The target is a Nudix hydrolase domain-containing protein from unclassified Phycisphaerae.

Target sequence: MQTPVREGVVIVVVRDSRFLVIRRAAGILAGGAWCFVGGAIESGESQPAAAAREFHEEIGGRIRPIRKVWESCPSPTLKLHWWLAELNGEALRANPAEVAEFRWCTADEIERLEGLLPGNREFLTLLAQGELTL

Starting binder: MSFEERVREEYEEMFRELKEEVKEHGLDEDAAFDLFNELAQLIFRKLEAEVYKSEEDYAILLDHYEERKRELKKFLAEQ

In silico complex, binder last:
Amino acid sequence: MQTPVREGVVIVVVRDSRFLVIRRAAGILAGGAWCFVGGAIESGESQPAAAAREFHEEIGGRIRPIRKVWESCPSPTLKLHWWLAELNGEALRANPAEVAEFRWCTADEIERLEGLLPGNREFLTLLAQGELTL
Amino acid sequence: MSFEERVREEYEEMFRELKEEVKEHGLDEDAAFDLFNELAQLIFRKLEAEVYKSEEDYAILLDHYEERKRELKKFLAEQ
């Protein structure tokens, strides 16, 4: 295998029956696309530590990671660990280098976004079917 | 041609041209990465229909983007 497996976290924050989603900044890969907050796990970093770090880096808030709710493998070279987390009530501030905007959306609203990355759609489908529990 | 071969060819051509621009115009690190990201976004736009339909295709694109980004860092450090 010439490409090592990369591991990342995806952070699911729910408030008042709405999920936090972001639109990616123009200067990064897939700029303009919608997704949940997430990023790569660094060497020696635990999954909950990566979740808290990535959330803070991208939108400035602090979260309390609660538990892993799903593991997805989009390819042989990528594994994603999906974590439910609680926002600690701090004001959010998008990092414009990574996030163009953020939005609190119901699952139906997310399904209708233009440019939703496909793994995020699968998550919502599994949740609606009862295959995942938050 | 497979999606991976398309991505590889796009990045191969893009990176060759990028290195020429860096050398010809003496781009500093910030300008080189800005150009890299602009060109990478153009590659994404060419391939986005497949990326929105397939997580594997997105992961392939991401792998090449990150690999070339690391190579650009090495190239610039060697100047």

All structures and binding outcomes here are computed predictions, not laboratory measurements.

## Step 1: F44I+Y52M

With F44I+Y52M in place, the binder is predicted to underperform the starting design, which remains our template. In the binder's second helix, F44 rests against target A30, and Y52 against target A33, G115, L116 and L117. The variant has no reliable pose. Both mutations remove an aromatic ring, so a loss of broad packing surface is a plausible cause.

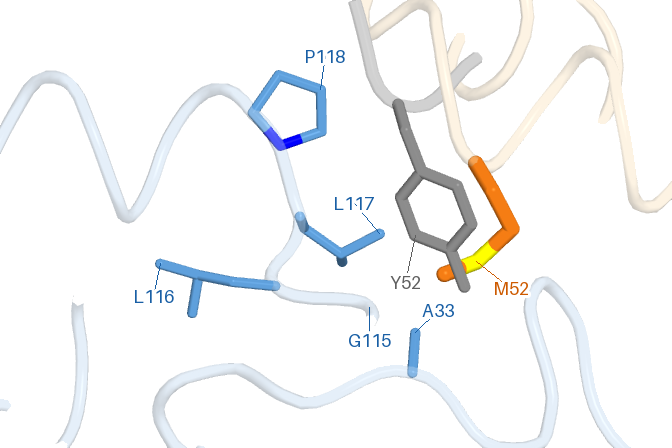
Y52M near target A33 and G115–P118, with the old side chain gray, the new one orange and target residues blue. Only one of the repeated predictions is pictured each time, with dashes for its possible hydrogen bonds; the description keeps to bonds found in a majority of the models.

## Step 2: E56R+D63N+Y65E

If E56R+D63N+Y65E goes ahead, the template is expected to remain the better binder. In helix 3, D63 forms a salt bridge with target R6 and a hydrogen bond to target T77, Y65 lies against target L29, and E56 grazes target P74. The variant cannot be placed with confidence. Asparagine lacks the charge for a salt bridge and glutamate is a poor partner for leucine, so either could contribute.

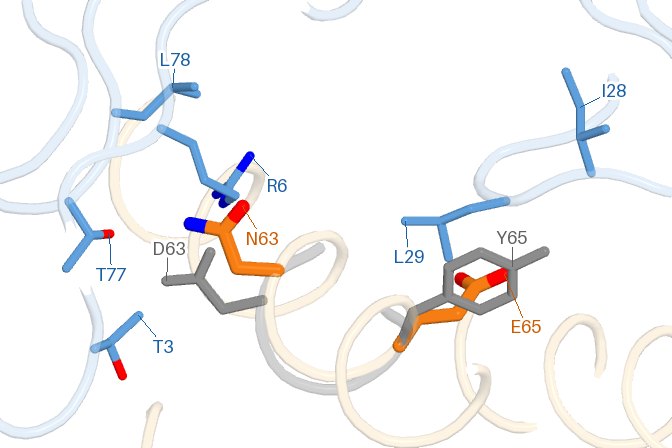
D63N and Y65E, overlaid on the template's pose, near target R6, L29 and T77.

## Step 3: Q41N

Q41N may render the binder more potent than the template, according to the prediction. Q41, in helix 2, hydrogen-bonds to the backbone of target G31. N41 keeps that bond, adds bonds to the backbone of target A26, I28 and A30, and nestles against L29, although binder L62 loses its packing with that leucine. The shorter amide apparently sits at the right distance to engage this loop's main chain. The variant becomes the template.

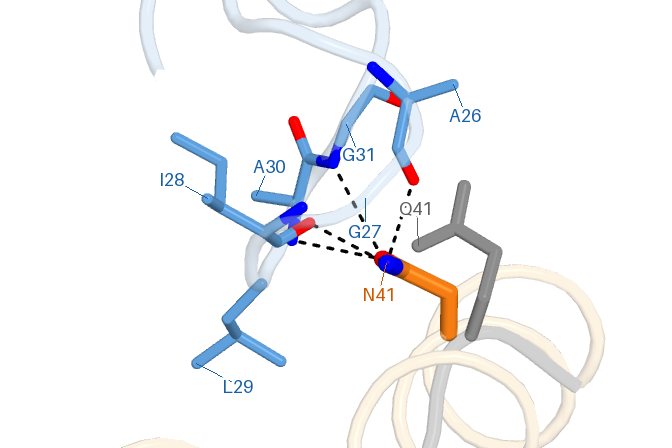
Q41N beside the target loop from A26 to G31.

## Step 4: A40S+E55N

If the binder undergoes A40S+E55N, its complex is predicted to form more readily. Position 40 only brushes target L29, before and after. In helix 3, E55 lies against target P74, P118 and G119, but also near the like charge of E122. Neutral N55 keeps the proline contacts and hydrogen-bonds to the G119 backbone. Trading repulsion for a hydrogen bond is a likely explanation, though E55N is not tested alone. We keep both mutations.

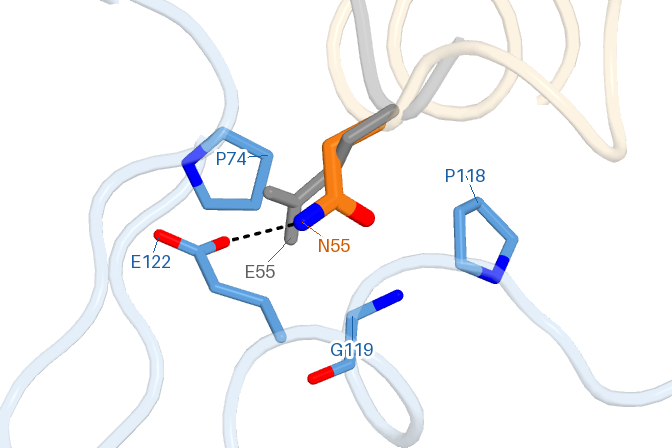
E55N among target P74, P118, G119 and E122.

## Step 5: E56R+A59G

With E56R+A59G in place, the modelled binder outperforms the template. R56 lightly touches target P74, as E56 did, and now P76 too. A59 sat against target P74, whereas G59 only skims P74 and S75. Elsewhere, binder D63 gains a hydrogen bond to target S75, and binder L62 loses its packing with target R6. Removing the methyl group may let helix 3 settle differently against this loop. Both mutations carry forward.

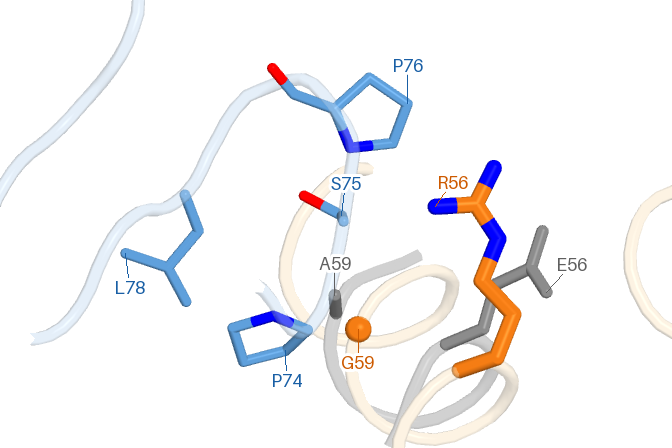
A59G and E56R beside target P74, S75, P76 and L78.

## Step 6: S54V+D63A+Y65W

If S54V+D63A+Y65W goes ahead, the template is predicted to be the far better binder, so it stays. No dependable pose emerges. Alanine cannot reproduce D63's salt bridge to target R6 or its hydrogen bonds to S75 and T77. Tryptophan also adds bulk where Y65 meets target L29, and valine alters a binder loop position that grazes target P118. The lost polar network is a natural suspect, but the effects cannot be separated.

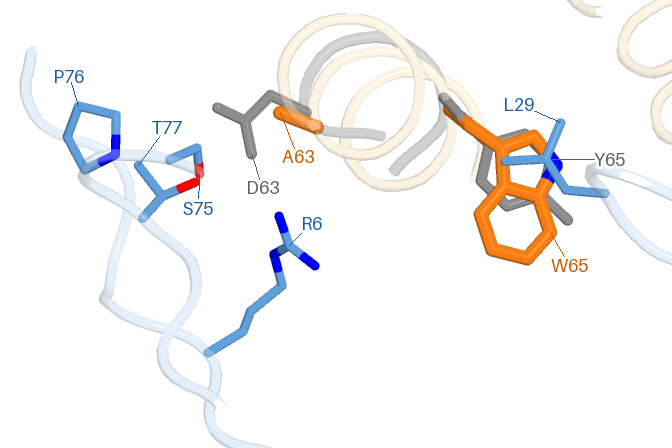
D63A and Y65W, overlaid on the template's pose, near target R6, L29, S75 and T77.

## Step 7: E48G+L62V

E48G+L62V may render the binder less potent than the template in the model, and we drop it. L62 makes glancing contact with target R6, L29 and L78, and the shorter valine no longer reaches L78. Position 48 has no consistent target contact either way, but glycine could loosen helix 2. That would fit the loss of a hydrogen bond from binder N37 to the target G27 backbone.

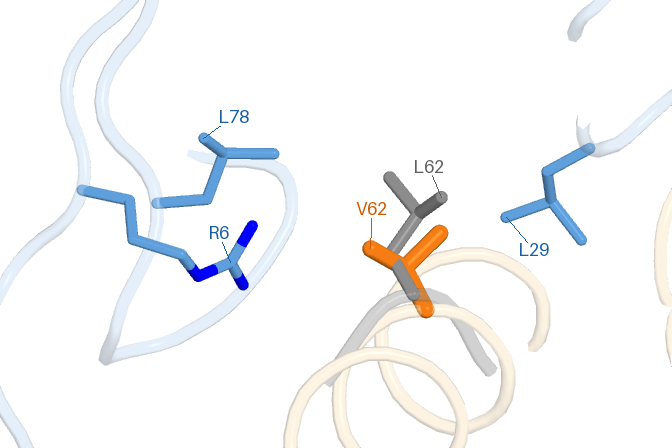
L62V near target R6, L29 and L78.

## Step 8: Y11F+L62V

If the binder undergoes Y11F+L62V, its complex is expected to form much less readily, and the template stands. Y11, in helix 1, just reaches target L29, and L62 is similarly peripheral, yet the variant's placement becomes uncertain. These light contacts do not explain so large a loss. L62V did less harm alongside E48G, which hints that Y11's hydroxyl matters.

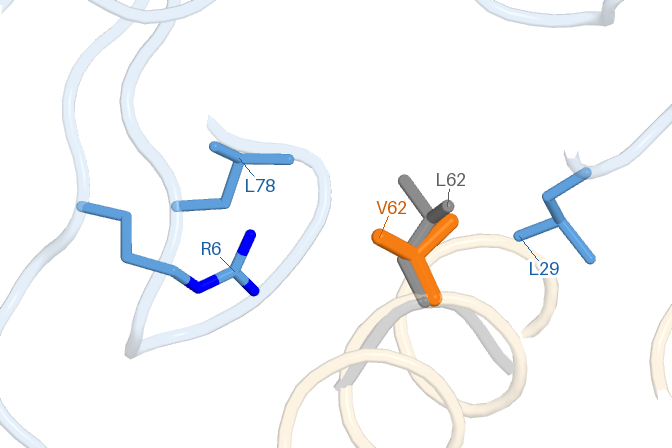
L62V, overlaid on the template's pose, near target R6, L29 and L78.

## Step 9: G59D+D63Y

With G59D+D63Y in place, the binder is predicted to fall far short of the template, which we retain. There is no trustworthy pose. Aspartate may crowd the spot where G59 passes target P74 and S75. Tyrosine, meanwhile, puts a large neutral ring in place of the carboxylate that links target R6, S75 and T77.

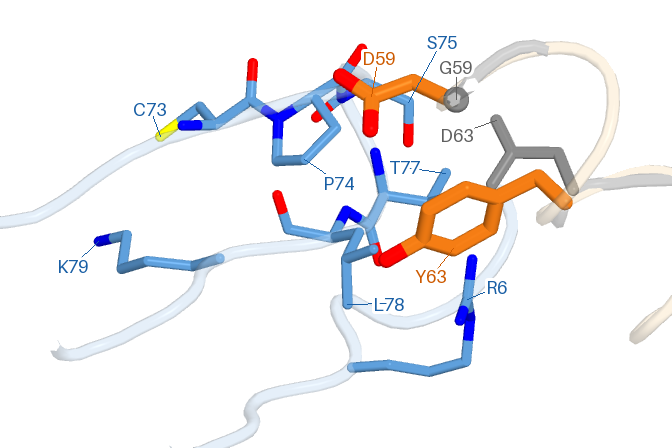
D63Y and G59D, overlaid on the template's pose, near target R6, P74, S75 and T77.

## Step 10: F44A+S54D+Y58P

If F44A+S54D+Y58P goes ahead, the template is expected to bind far better, and it is kept. The model finds no convincing arrangement for the variant. Gone are the ring of F44, against target A30, and that of Y58, against target L117 and P118. Proline may also distort helix 3, while D54 adds a charge near target P118.

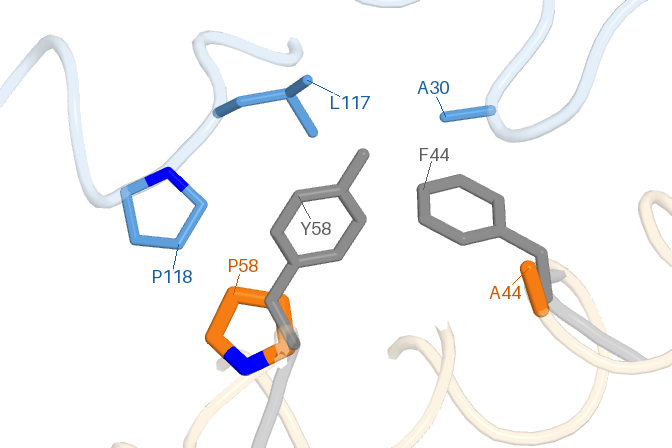
F44A and Y58P, overlaid on the template's pose, near target A30, L117 and P118.

## Step 11: E9A+R16E+V51I

E9A+R16E+V51I may render the binder more potent than the template, by prediction, and all three mutations are adopted. Positions 9 and 16 in helix 1 make no lasting target contact, and I51 grazes target P118 just as V51 did. Binder Y52 even loses its packing with target A33. The contacts do not account for the gain, which might come from the binder's own stability or charge.

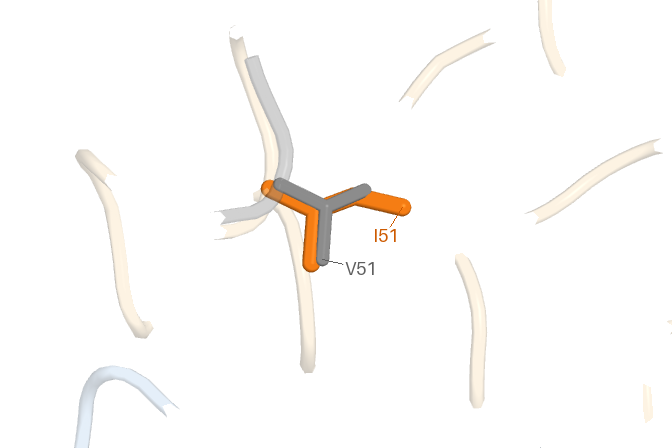
V51I, with no target residue close enough to be drawn.

## Step 12: F36L+D57N

If the binder undergoes F36L+D57N, the modelled complex forms more readily, giving a new template. Neither position 36 in helix 2 nor position 57 in helix 3 holds a contact with the target, before or after. However, binder Y52 gains a hydrogen bond to the target G115 backbone. The benefit may be indirect, through a small shift of the helices.

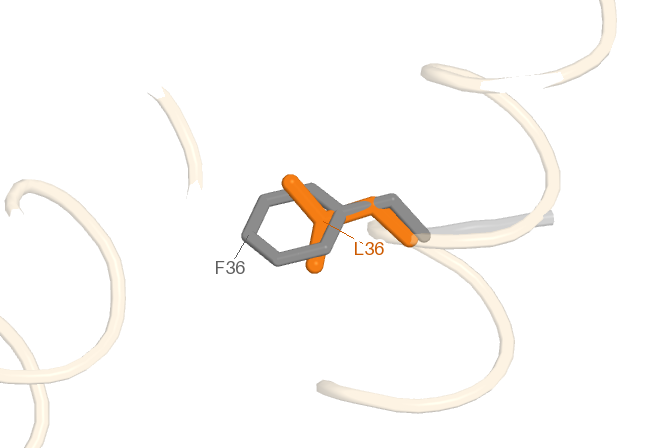
F36L, with no target residue near enough to appear.

## Step 13: R56F

With R56F in place, the binder is predicted to underperform the template, so arginine stays. Both side chains merely brush target P74, leaving the contacts uninformative. Perhaps this position at the interface edge offers too little burial to reward a hydrophobic ring.

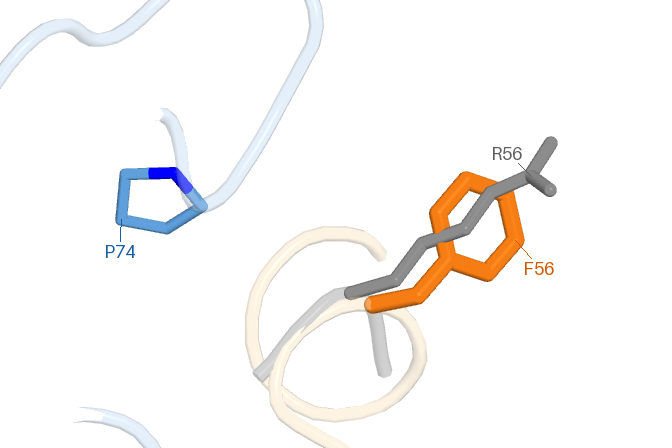
R56F beside target P74.

## Step 14: Y52H+L62R+D63N

If Y52H+L62R+D63N goes ahead, the template remains by far the better predicted binder, and we keep it. The variant lacks a credible pose. Histidine is shorter and more polar than Y52, which covers target G115–L117 and bonds to the G115 backbone. Losing D63's charge while adding R62 also turns attraction to target R6 into possible repulsion.

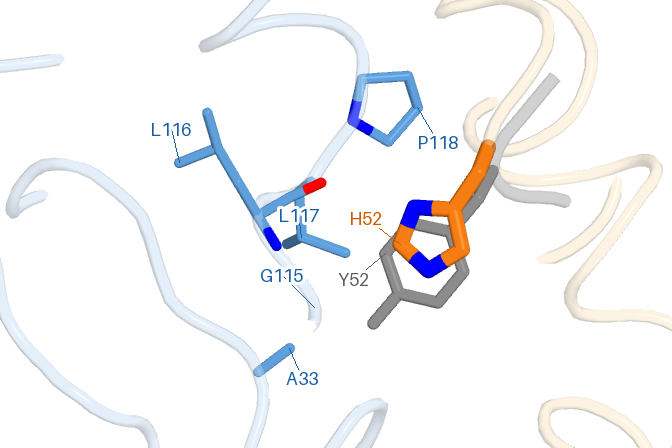
Y52H near target A33 and G115–P118.

## Step 15: F44L+S54L

F44L+S54L may render the binder far less potent than the template, the model suggests, and it is discarded. F44 by now bridges target A30 and L117, while S54 sits at the edge of target P118. The variant's position is unresolved. Leucine may not span the gap as a ring does, but every variant at position 44 carries other mutations, and here a bulkier loop residue could share the blame.

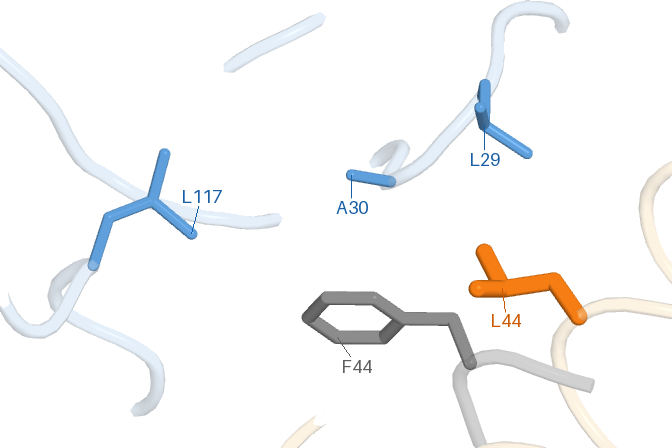
F44L near target L29, A30 and L117.

## Step 16: N41M

If the binder undergoes N41M, its complex is predicted to form far less readily, so N41 stays. Methionine leans on target G27 and I28 but cannot replace the amide's hydrogen bonds to the backbone of A26, I28, A30 and G31. Binder N37 also loses its bond to target G27, and binder F44 its contact with target L117. This single mutation suggests that N41 helps position its neighbours too.

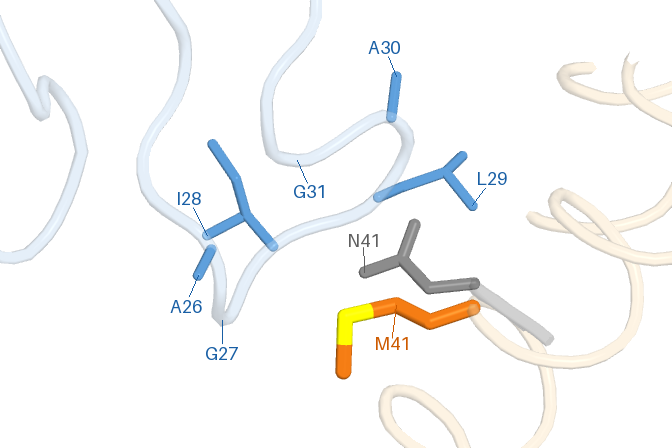
N41M against the target loop from A26 to G31.

## Step 17: N41V+Y52L

With N41V+Y52L in place, the binder is expected to underperform the template by a wide margin, and we reject it. V41 touches target I28 without any of asparagine's hydrogen bonds. L52 still meets target G115 and L117 but gives up L116 and the bond to G115. Binder Y58 gains contact with target A30, while the N37 and F44 contacts lost in step 16 disappear again. Nonpolar contact seems a poor substitute for these backbone bonds.

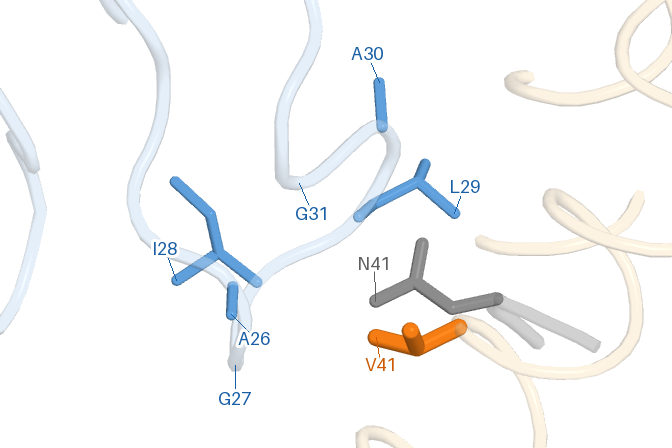
N41V beside target A26–G31.

## What the target wants

The best design is the template from step 12, carrying E9A+R16E+F36L+A40S+Q41N+V51I+E55N+E56R+D57N+A59G. It has a confidently modelled interface and is predicted to bind far better than the starting design.

Final binder: MSFEERVRAEYEEMFEELKEEVKEHGLDEDAAFDLLNELSNLIFRKLEAEIYKSNRNYGILLDHYEERKRELKKFLAEQ

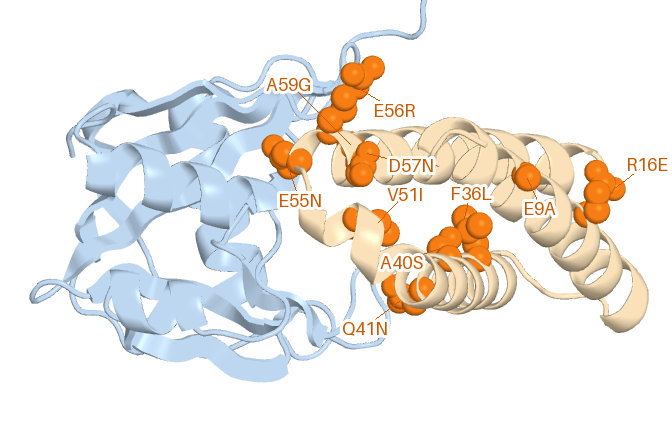
The final complex, with the target pale blue, the binder pale orange and side chains that differ from the start as orange spheres.

The predictions favor hydrogen bonds to the backbone of the target's A26–G31 loop. The clearest requirement is a short amide at binder position 41, supported by N37 and R45. Around it they favor keeping aromatic and nonpolar packing: binder F44, Y52 and Y58 against target A30 and G115–P118, and binder L61 and Y65 against target L29.

Along helix 3, they favor neutral, polar N55 near target G119 and E122, tiny G59 beside target P74, and acidic D63 facing target R6, S75 and T77. They disfavor hydrophobic side chains at position 41 and phenylalanine at 56. Removing the rings at 44, 52 or 58, or the charge at 63, also looks best avoided, though that evidence comes only from combined mutations.